A lone tryptophan, set on a loop beside a mostly helical surface, marked one edge of the binding site on a squalene cyclase C-terminal domain-containing protein from the DPANN group. A 72-residue minibinder was varied against this target. All structures and outcomes were computed, not measured, with each mutation's effect inferred from the modelled interface.

Target sequence: MDNDVAVQFLLDTQQEDGRWRSYWWTSDVYATAHCVEALSKFECDDHVKKAEQWLAQDDNIPNIPFYLALSIQTVVRNKKYDGIIKSRIEKLLSSQRKDGSWDTRPILQFPLPSNMQPWYDSNRWREDARDQNRIFTTSSCIKALHEFQRS

Starting binder: MKFKDSKELKDYLVSKQPDPKDAKLAKIILNFFDESDLEILMLLAGNKTALNNYYKAMAFQKKQVLRIIYRP

Computed backbone of the complex, before any changes:
């Protein structure tokens, strides 16, 4: 089955410290959070736990609302990390704008122009990067807060 | 709330897509929205800009997860 091949590729490319490397994104938090979401459907508990450990280390998480939010969303159901998650929630709440949104920072990087084109969703480039970044950041923060309240 | 349930909300989001190809994709993507996503969308329903912005951001992220799962 094609899913088994894709899952095995993820298992084979996970780093020793539990992360996945991001090529287009300024932090490995992006790849790691999304690989955990994908693997959560497939009984890969040991690999998921390693990734959660990596995401729980504050040194691995940029102090940027988007990456704080992704880290929270990914690990919030693991009670072992409640203290770290609460600290990250406090950082999000303290940085929220009066209108309820969050400011963004650069979350993409462009290693080489030719490598960027094959990997990007064209719809993402059509939107203003400043507005898209704030939209993604604010939406991710809303979800992180909501998931924390549910937990 | 403008929508009675998550089905009516999903139908609305599908109906706002610019063409039939995007509408078909939206139907698929919305099946990968989790309970939290749907609850948030229902809370945002009173502000169509906020609703659409959340949908766009999460739909993009779900596409990335699907590309991971279904990559050949």
């Amino acid at each position: 089955m094609d899913n088994d091949v894709a899952v095995q590729f993820l298992l084979d490319t996970q780093q020793e410290d539990g992360r996945w490397r991001s090529y287009w994104w300024t932090s490995d938090v992006y790849a790691t959070a999304h690989c955990v979401e994908a693997l959560s459907k497939f009984e890969c508990d040991d690999h998921v736990k390693k990734a959660e450990q990596w995401l729980a280390q504050d040194d691995n998480i940029p102090n940027i609302p988007f990456y704080l939010a992704l880290s929270i969303q990914t690990v919030v159901r693991n009670k072992k990390y409640d203290g770290i998650i609460k600290s990250r929630i406090e950082k999000l709440l303290s940085s929220q704008r009066k209108d309820g949104s969050w400011d963004t920072r650069p979350i993409l990087q462009f290693p080489l122009p030719s490598n960027m084109q094959p990997w990007y969703d064209s719809n993402r480039w059509r939107e203003d990067a400043r507005d898209q970044n704030r939209i993604f950041t604010t939406s991710s923060c809303i979800k992180a807060l909501h998931e924390f309240q549910r937990s | 709330m403008k929508f009675k349930d998550s089905k009516e909300l999903k139908d609305y989001l599908v109906s706002k897509q610019p063409d039939p190809k995007d509408a078909k994709l939206a139907k698929i993507i919305l099946n990968f929205f989790d309970e939290s996503d749907l609850e948030i969308l229902m809370l945002l329903a009173g502000n169509k800009t906020a609703l659409n912005n959340y949908y766009k951001a999460m739909a993009f992220q779900k596409k990335q997860v699907l590309r991971i799962i279904y990559r050949p």

Binder helix 3 lay against target Lys143, His146 and Arg150, while helix 4 ran from target Ile135 and Trp25 to Ala38 and Phe42. Each candidate was made from, and compared with, the best binder so far, called the parent.

## Candidate 1

Isoleucine 68 and isoleucine 69, in helix 4, were both changed to leucine. The first had rested on target Leu10, His34 and Ala38, the second on Ala38, Lys41 and Phe42. The pair was expected to strengthen the complex, and this became the parent. Leu68 added target Cys35, while Leu69 gave up Lys41 and made a backbone hydrogen bond to Asn3. Leucine's shape and helix preference may have helped, but neither mutation was tested alone.

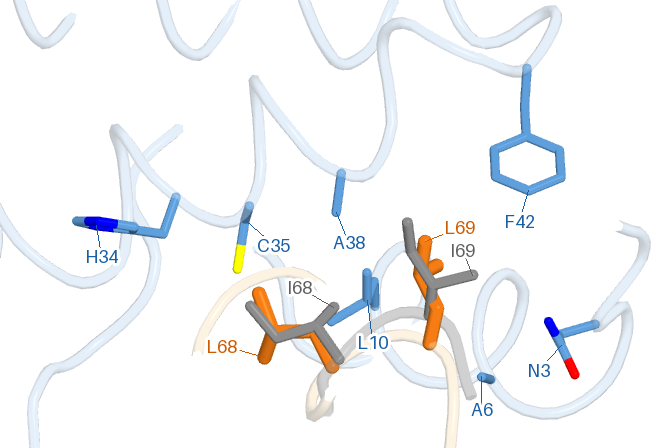
Isoleucines 68 and 69 to leucine near target Leu10, Cys35, Ala38 and Phe42, with old side chains gray, new ones orange and target residues blue. Here and below, any dashes link polar atoms that lie close in one sampled model; the description keeps to bonds found in a majority of the models.

## Candidate 2

Glutamine 61, hydrogen-bonded from helix 4 to target Ser140, was changed to methionine. The model suggested far lower affinity than before and could not place the binder reliably. Methionine, though similar in size, lacks the amide that probably satisfied the serine hydroxyl.

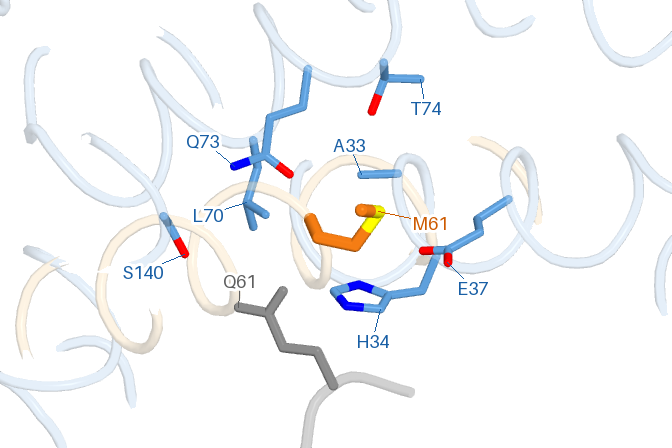
Glutamine 61 to methionine, overlaid on the parent pose near target His34 and Ser140.

## Candidate 3

Glutamate 35 to leucine was combined with leucine 68 to methionine. The glutamate, in helix 3, had paired with target Arg150, and the leucine had touched Leu10, His34, Cys35 and Ala38. In silico, affinity declined sharply, and no dependable pose emerged. Either the missing charge or the more flexible methionine could have been responsible.

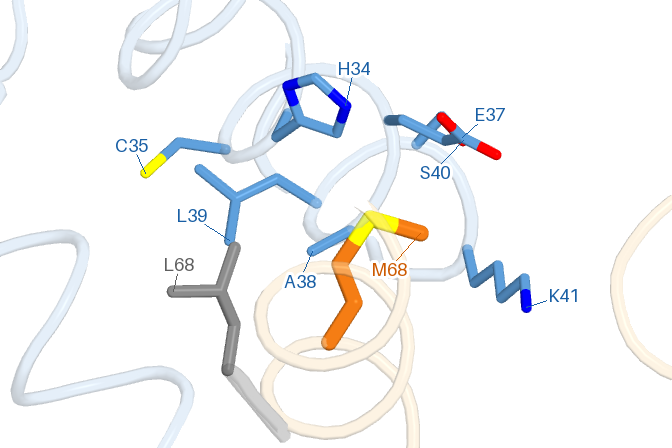
Leucine 68 to methionine, overlaid on the parent pose near target His34, Cys35 and Ala38.

## Candidate 4

Lysine 21, in helix 2 and without lasting target contact, was changed to glutamate. Judged against the parent, the predicted hold was neither firmer nor looser, and the parent was kept. Glutamate also stayed clear of the target, which probably explained the tolerance of reversed charge.

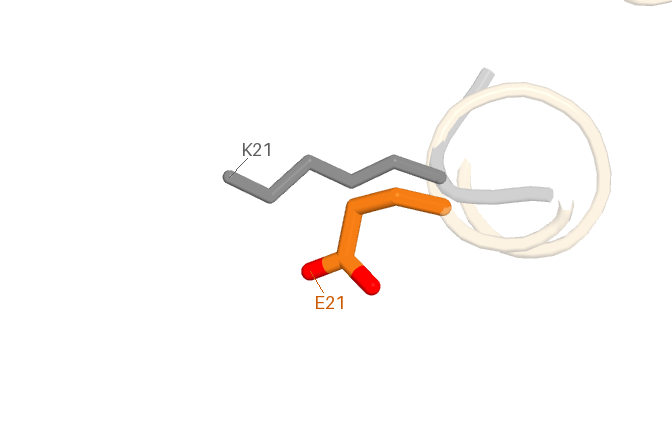
Lysine 21 to glutamate, with no target residue near enough to draw.

## Candidate 5

Isoleucine 40, seated in helix 3 against target Ile142, Lys143 and His146, was changed to tyrosine. As modelled, this variant seemed likely to bind much less tightly than the parent. Its placement was uncertain, perhaps because the ring was too large for the space between the helices.

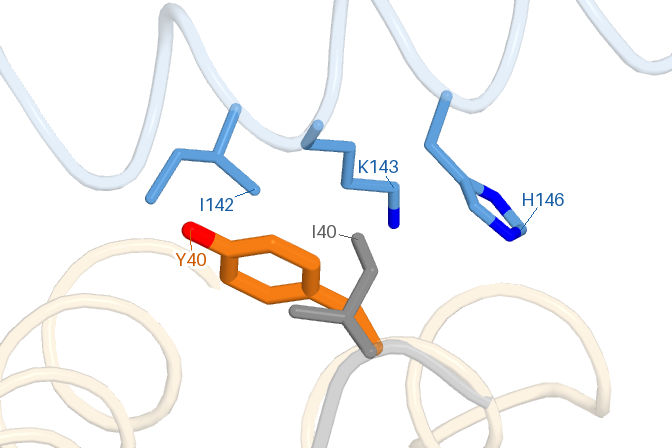
Isoleucine 40 to tyrosine, overlaid on the parent pose near target Ile142, Lys143 and His146.

## Candidate 6

Phenylalanine 60, in helix 4 against target Trp25 and Phe136, was changed to leucine. Predicted affinity came out behind the parent's. Leucine kept Phe136 but lost Trp25. Binder Phe32 gained target Lys41, and binder Gln64 settled against Tyr30 and His34, but these apparently did not replace the aromatic packing.

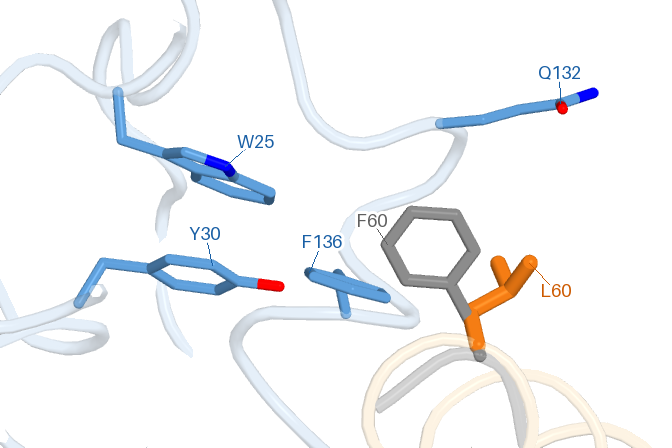
Phenylalanine 60 to leucine beside target Trp25 and Phe136.

## Candidate 7

Glutamate 39 to aspartate was combined with glutamine 64 to leucine. From helix 3, the glutamate had hydrogen-bonded to target His146 and formed a salt bridge with Arg150; the glutamine, in helix 4, had only grazed Tyr30. The pair was expected to weaken the complex.

The shorter Asp39 still touched His146 but lost both polar bonds, and Leu64 leaned on Tyr30. Binder Ser36 gained a hydrogen bond to Arg150, while binder Leu68 left target His34, Cys35 and Ala38. The two mutations' effects could not be separated.

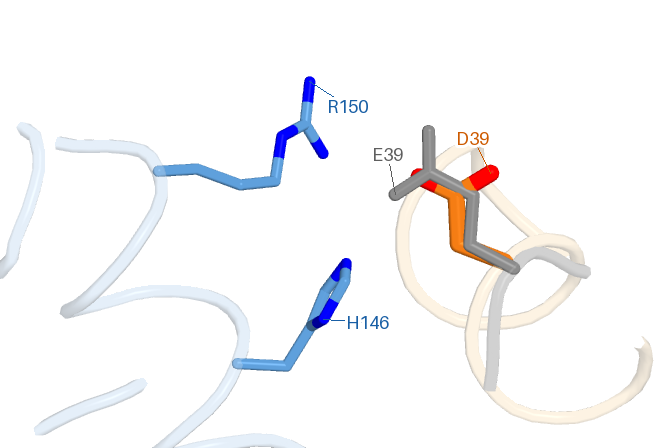
Glutamate 39 to aspartate beside target His146 and Arg150.

## Candidate 8

Glutamate 39, the partner of target His146 and Arg150, was changed to arginine. The model suggested much lower affinity and offered no trustworthy arrangement. A positive side chain facing Arg150 probably turned attraction into repulsion.

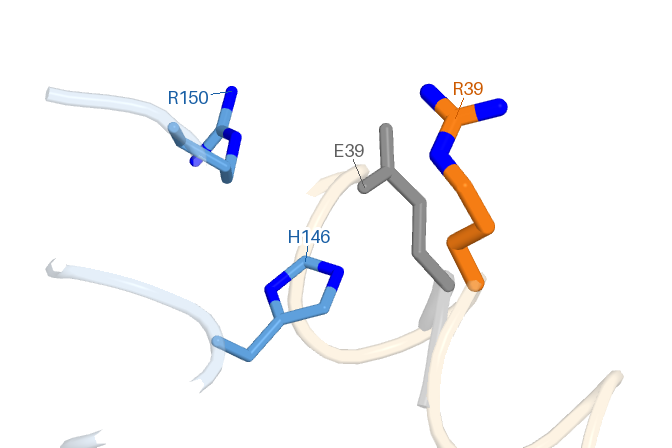
Glutamate 39 to arginine, overlaid on the parent pose near target His146 and Arg150.

## Candidate 9

Asparagine 53, resting in helix 4 on target Ile135, was changed to phenylalanine. In silico, affinity fell steeply. The ring still met Ile135, but the binder shifted and its Phe60 lost target Trp25. The added bulk may have displaced the helix.

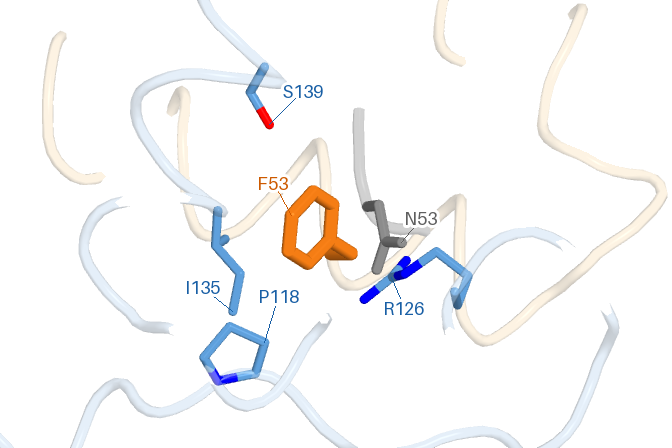
Asparagine 53 to phenylalanine near target Ile135 and Ser139.

## Candidate 10

Glutamate 35 to alanine was combined with alanine 57 to tryptophan. The former had paired with target Arg150, and the latter, in helix 4, had touched Phe136. The predicted hold was far looser than the parent's, with no well-defined pose. Crowding by tryptophan, loss of the salt bridge, or both could have accounted for this.

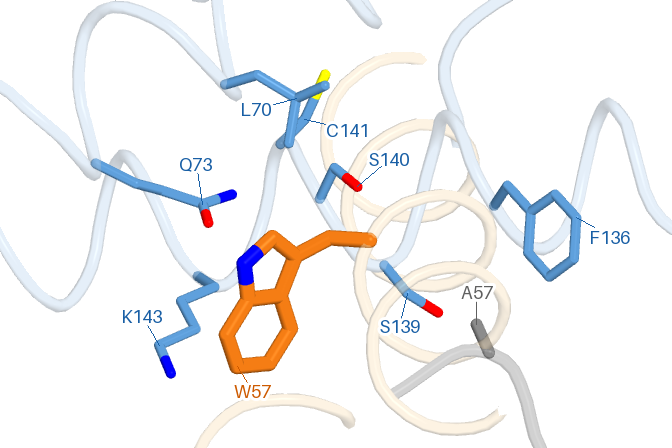
Alanine 57 to tryptophan, overlaid on the parent pose near target Phe136, Ser139 and Ser140.

## Candidate 11

Serine 36, in helix 3, was changed to asparagine. It had hydrogen-bonded to target His146 and touched Glu147. In the model, this variant appeared likely to bind less tightly. Asparagine touched both residues but hydrogen-bonded to Glu147 and Arg150 instead. Binder Asp37 and Glu39 lost their packing on target Lys143 and His146, respectively, suggesting that the larger residue disturbed its neighbours.

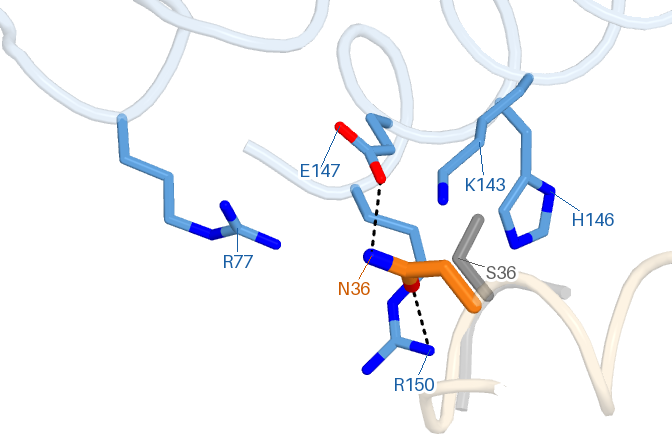
Serine 36 to asparagine among target His146, Glu147 and Arg150.

## Candidate 12

Methionine 58 to aspartate was combined with tyrosine 70 to leucine. The methionine, in helix 4, had lain on target Ser139, and the tyrosine, in the tail, on Met1 and Asn3. Computed affinity came out far behind, and the pose was unresolved. Burying a charge at position 58 was a plausible cost, though the tyrosine's loss may also have mattered.

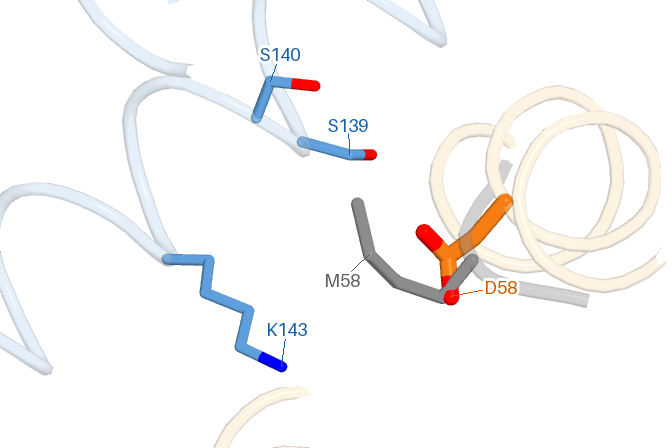
Methionine 58 to aspartate, overlaid on the parent pose near target Ser139, Ser140 and Lys143.

## Candidate 13

Valine 65, in helix 4 against target His34, Glu37 and Ala38, was changed to leucine. This was expected to weaken the complex. Leu65 lost His34, and binder Leu68 came away from target His34, Cys35 and Ala38. The longer side chain probably propped the helices apart.

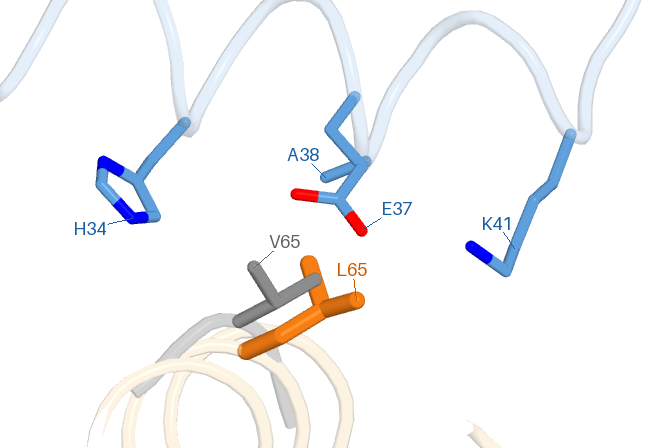
Valine 65 to leucine near target His34, Glu37 and Ala38.

## Candidate 14

Asparagine 53, next to target Ile135, was changed to leucine. The model suggested far lower affinity and found no reliable placement. Since leucine is close to asparagine in size, this result and that for phenylalanine hinted that polarity mattered here, although the contacts did not show why.

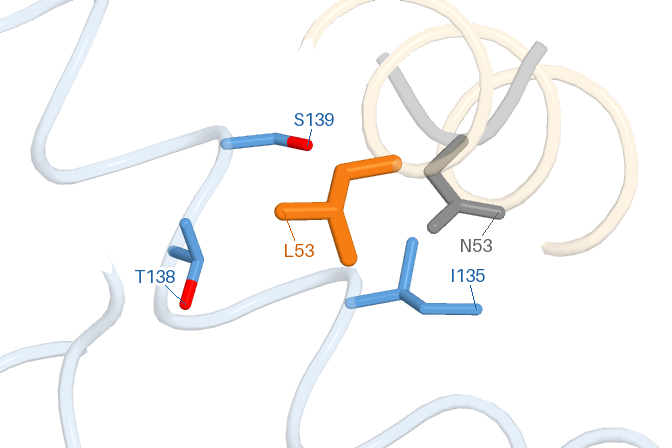
Asparagine 53 to leucine, overlaid on the parent pose near target Ile135, Thr138 and Ser139.

## Candidate 15

Glutamine 61, the hydrogen-bond partner of target Ser140, was changed to tyrosine. In silico, affinity dropped greatly, and the binder's position became uncertain. Tyrosine can form hydrogen bonds, but like methionine it probably could not reproduce the geometry of the amide.

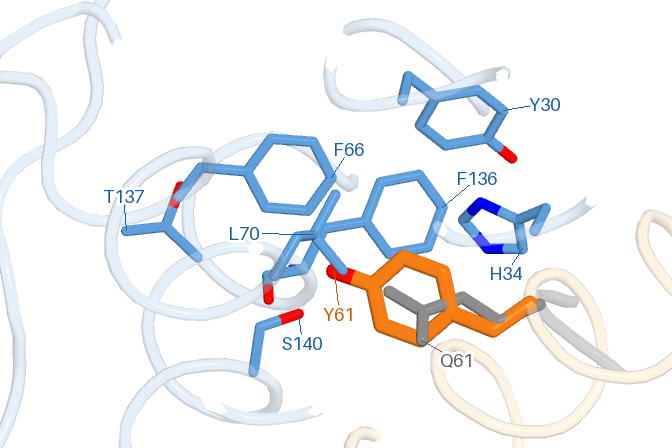
Glutamine 61 to tyrosine, overlaid on the parent pose near target His34, Phe136 and Ser140.

## Candidate 16

Glutamate 39, bonded to target His146 and Arg150, was changed to methionine. The predicted hold was much looser, and no credible pose was obtained. With the arginine and aspartate variants, this suggested a need for both negative charge and sufficient reach.

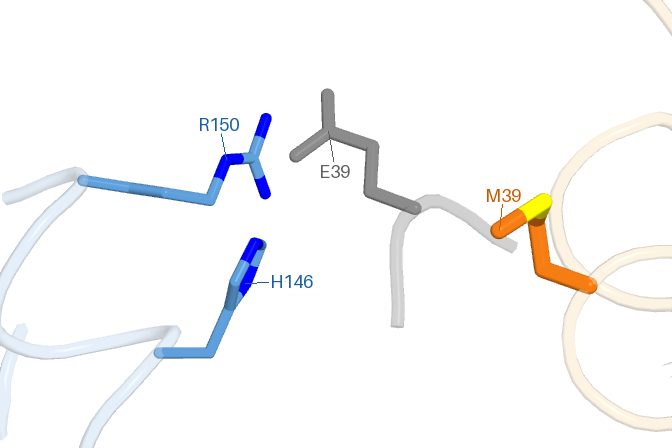
Glutamate 39 to methionine, overlaid on the parent pose near target His146 and Arg150.

## Candidate 17

Aspartate 34 to methionine was combined with tyrosine 54 to leucine. The aspartate, in the loop before helix 3, had paired with target Lys143 while lying near the like-charged Glu147; the tyrosine, in helix 4, had covered Ser139. As modelled, the variant seemed likely to bind far less tightly, and it could not be positioned with confidence. Losing either the salt bridge or the ring might have been the cause.

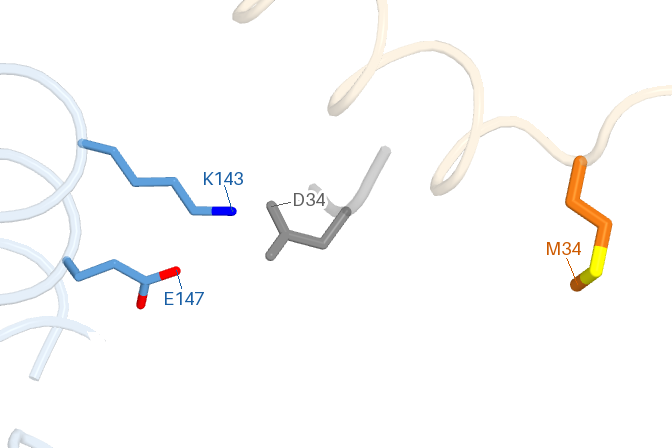
Aspartate 34 to methionine, overlaid on the parent pose near target Lys143 and Glu147.

## Candidate 18

Glutamine 64, which only brushed target Tyr30, was changed to aspartate. Predicted affinity came out ahead, and this became the parent. Asp64 lay against Tyr30 and hydrogen-bonded to it. Binder Ser36, Met58 and Gln61 also gained packing on target Lys143, Ser140 and His34, respectively. A short carboxylate, a good acceptor for a tyrosine hydroxyl, may have let the binder sit closer.

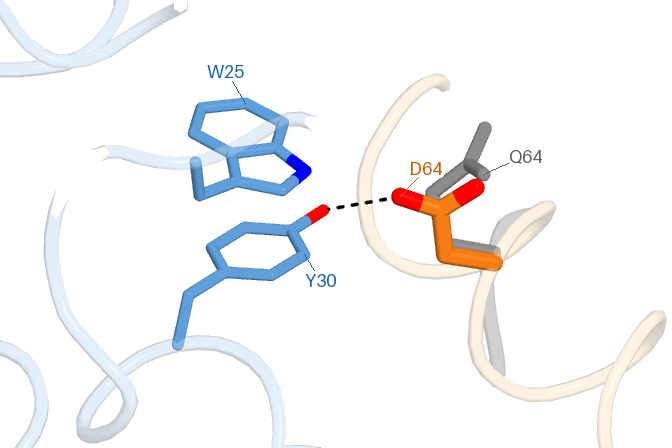
Glutamine 64 to aspartate beside target Trp25 and Tyr30.

## Candidate 19

Alanine 57, against target Phe136, was changed to leucine. This was expected to weaken the complex greatly. Leucine additionally reached Ser139 and Ser140. Binder Tyr54 and Met58 gained target Lys143, and binder Ser36 traded that lysine for a hydrogen bond to Glu147. However, binder Asp34 and Glu35 lost their salt bridges to Lys143 and Arg150, so the extra bulk seemed to have pushed the interface out of register.

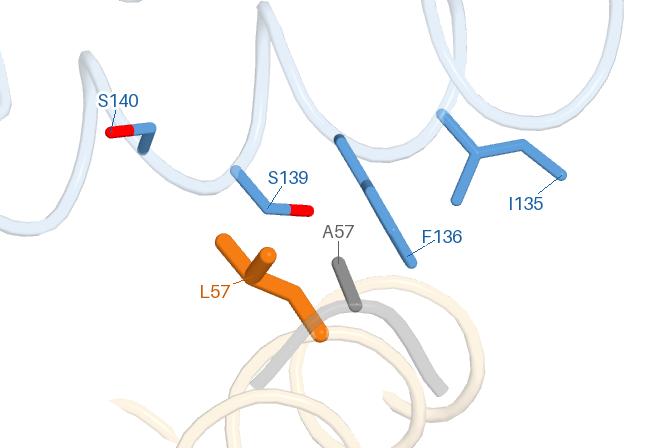
Alanine 57 to leucine near target Phe136, Ser139 and Ser140.

## Final design and target preferences

Candidate 18 was the best overall, carrying Asp64, Leu68 and Leu69. Its interface was modelled with confidence, and its predicted binding was far better than that of the starting binder.

Final binder: MKFKDSKELKDYLVSKQPDPKDAKLAKIILNFFDESDLEILMLLAGNKTALNNYYKAMAFQKKDVLRLLYRP

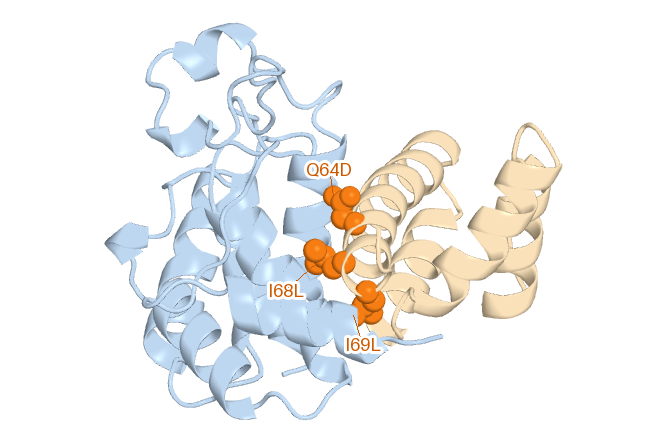
The final complex, with the target pale blue, the binder pale orange and the side chains that differ from the start as orange spheres.

The predictions favored acidic binder residues facing target Lys143 and Arg150. The evidence was clearest for Glu39; Asp34 and Glu35 were changed only alongside other mutations, and Asp37 was never varied. Nearby, a small Ser36 suited target His146, and an aliphatic Ile40 fitted against Ile142.

Along binder helix 4, they favored a polar Asn53 by target Ile135, a small Ala57 on Phe136, an aromatic Phe60 spanning Trp25 and Phe136, the Gln61 amide bonded to His34 and Ser140, and Asp64 bonded to Tyr30. A compact Val65 and the leucine pair at 68 and 69 covered the patch around target Ala38.

The changes to avoid, by these predictions, were larger side chains at binder positions 36, 40, 57 and 65, hydrophobic ones at 53, and loss of the charge at 39, the ring at 60 or the amide at 61. Added contacts appeared to offer little when they displaced existing salt bridges or packing.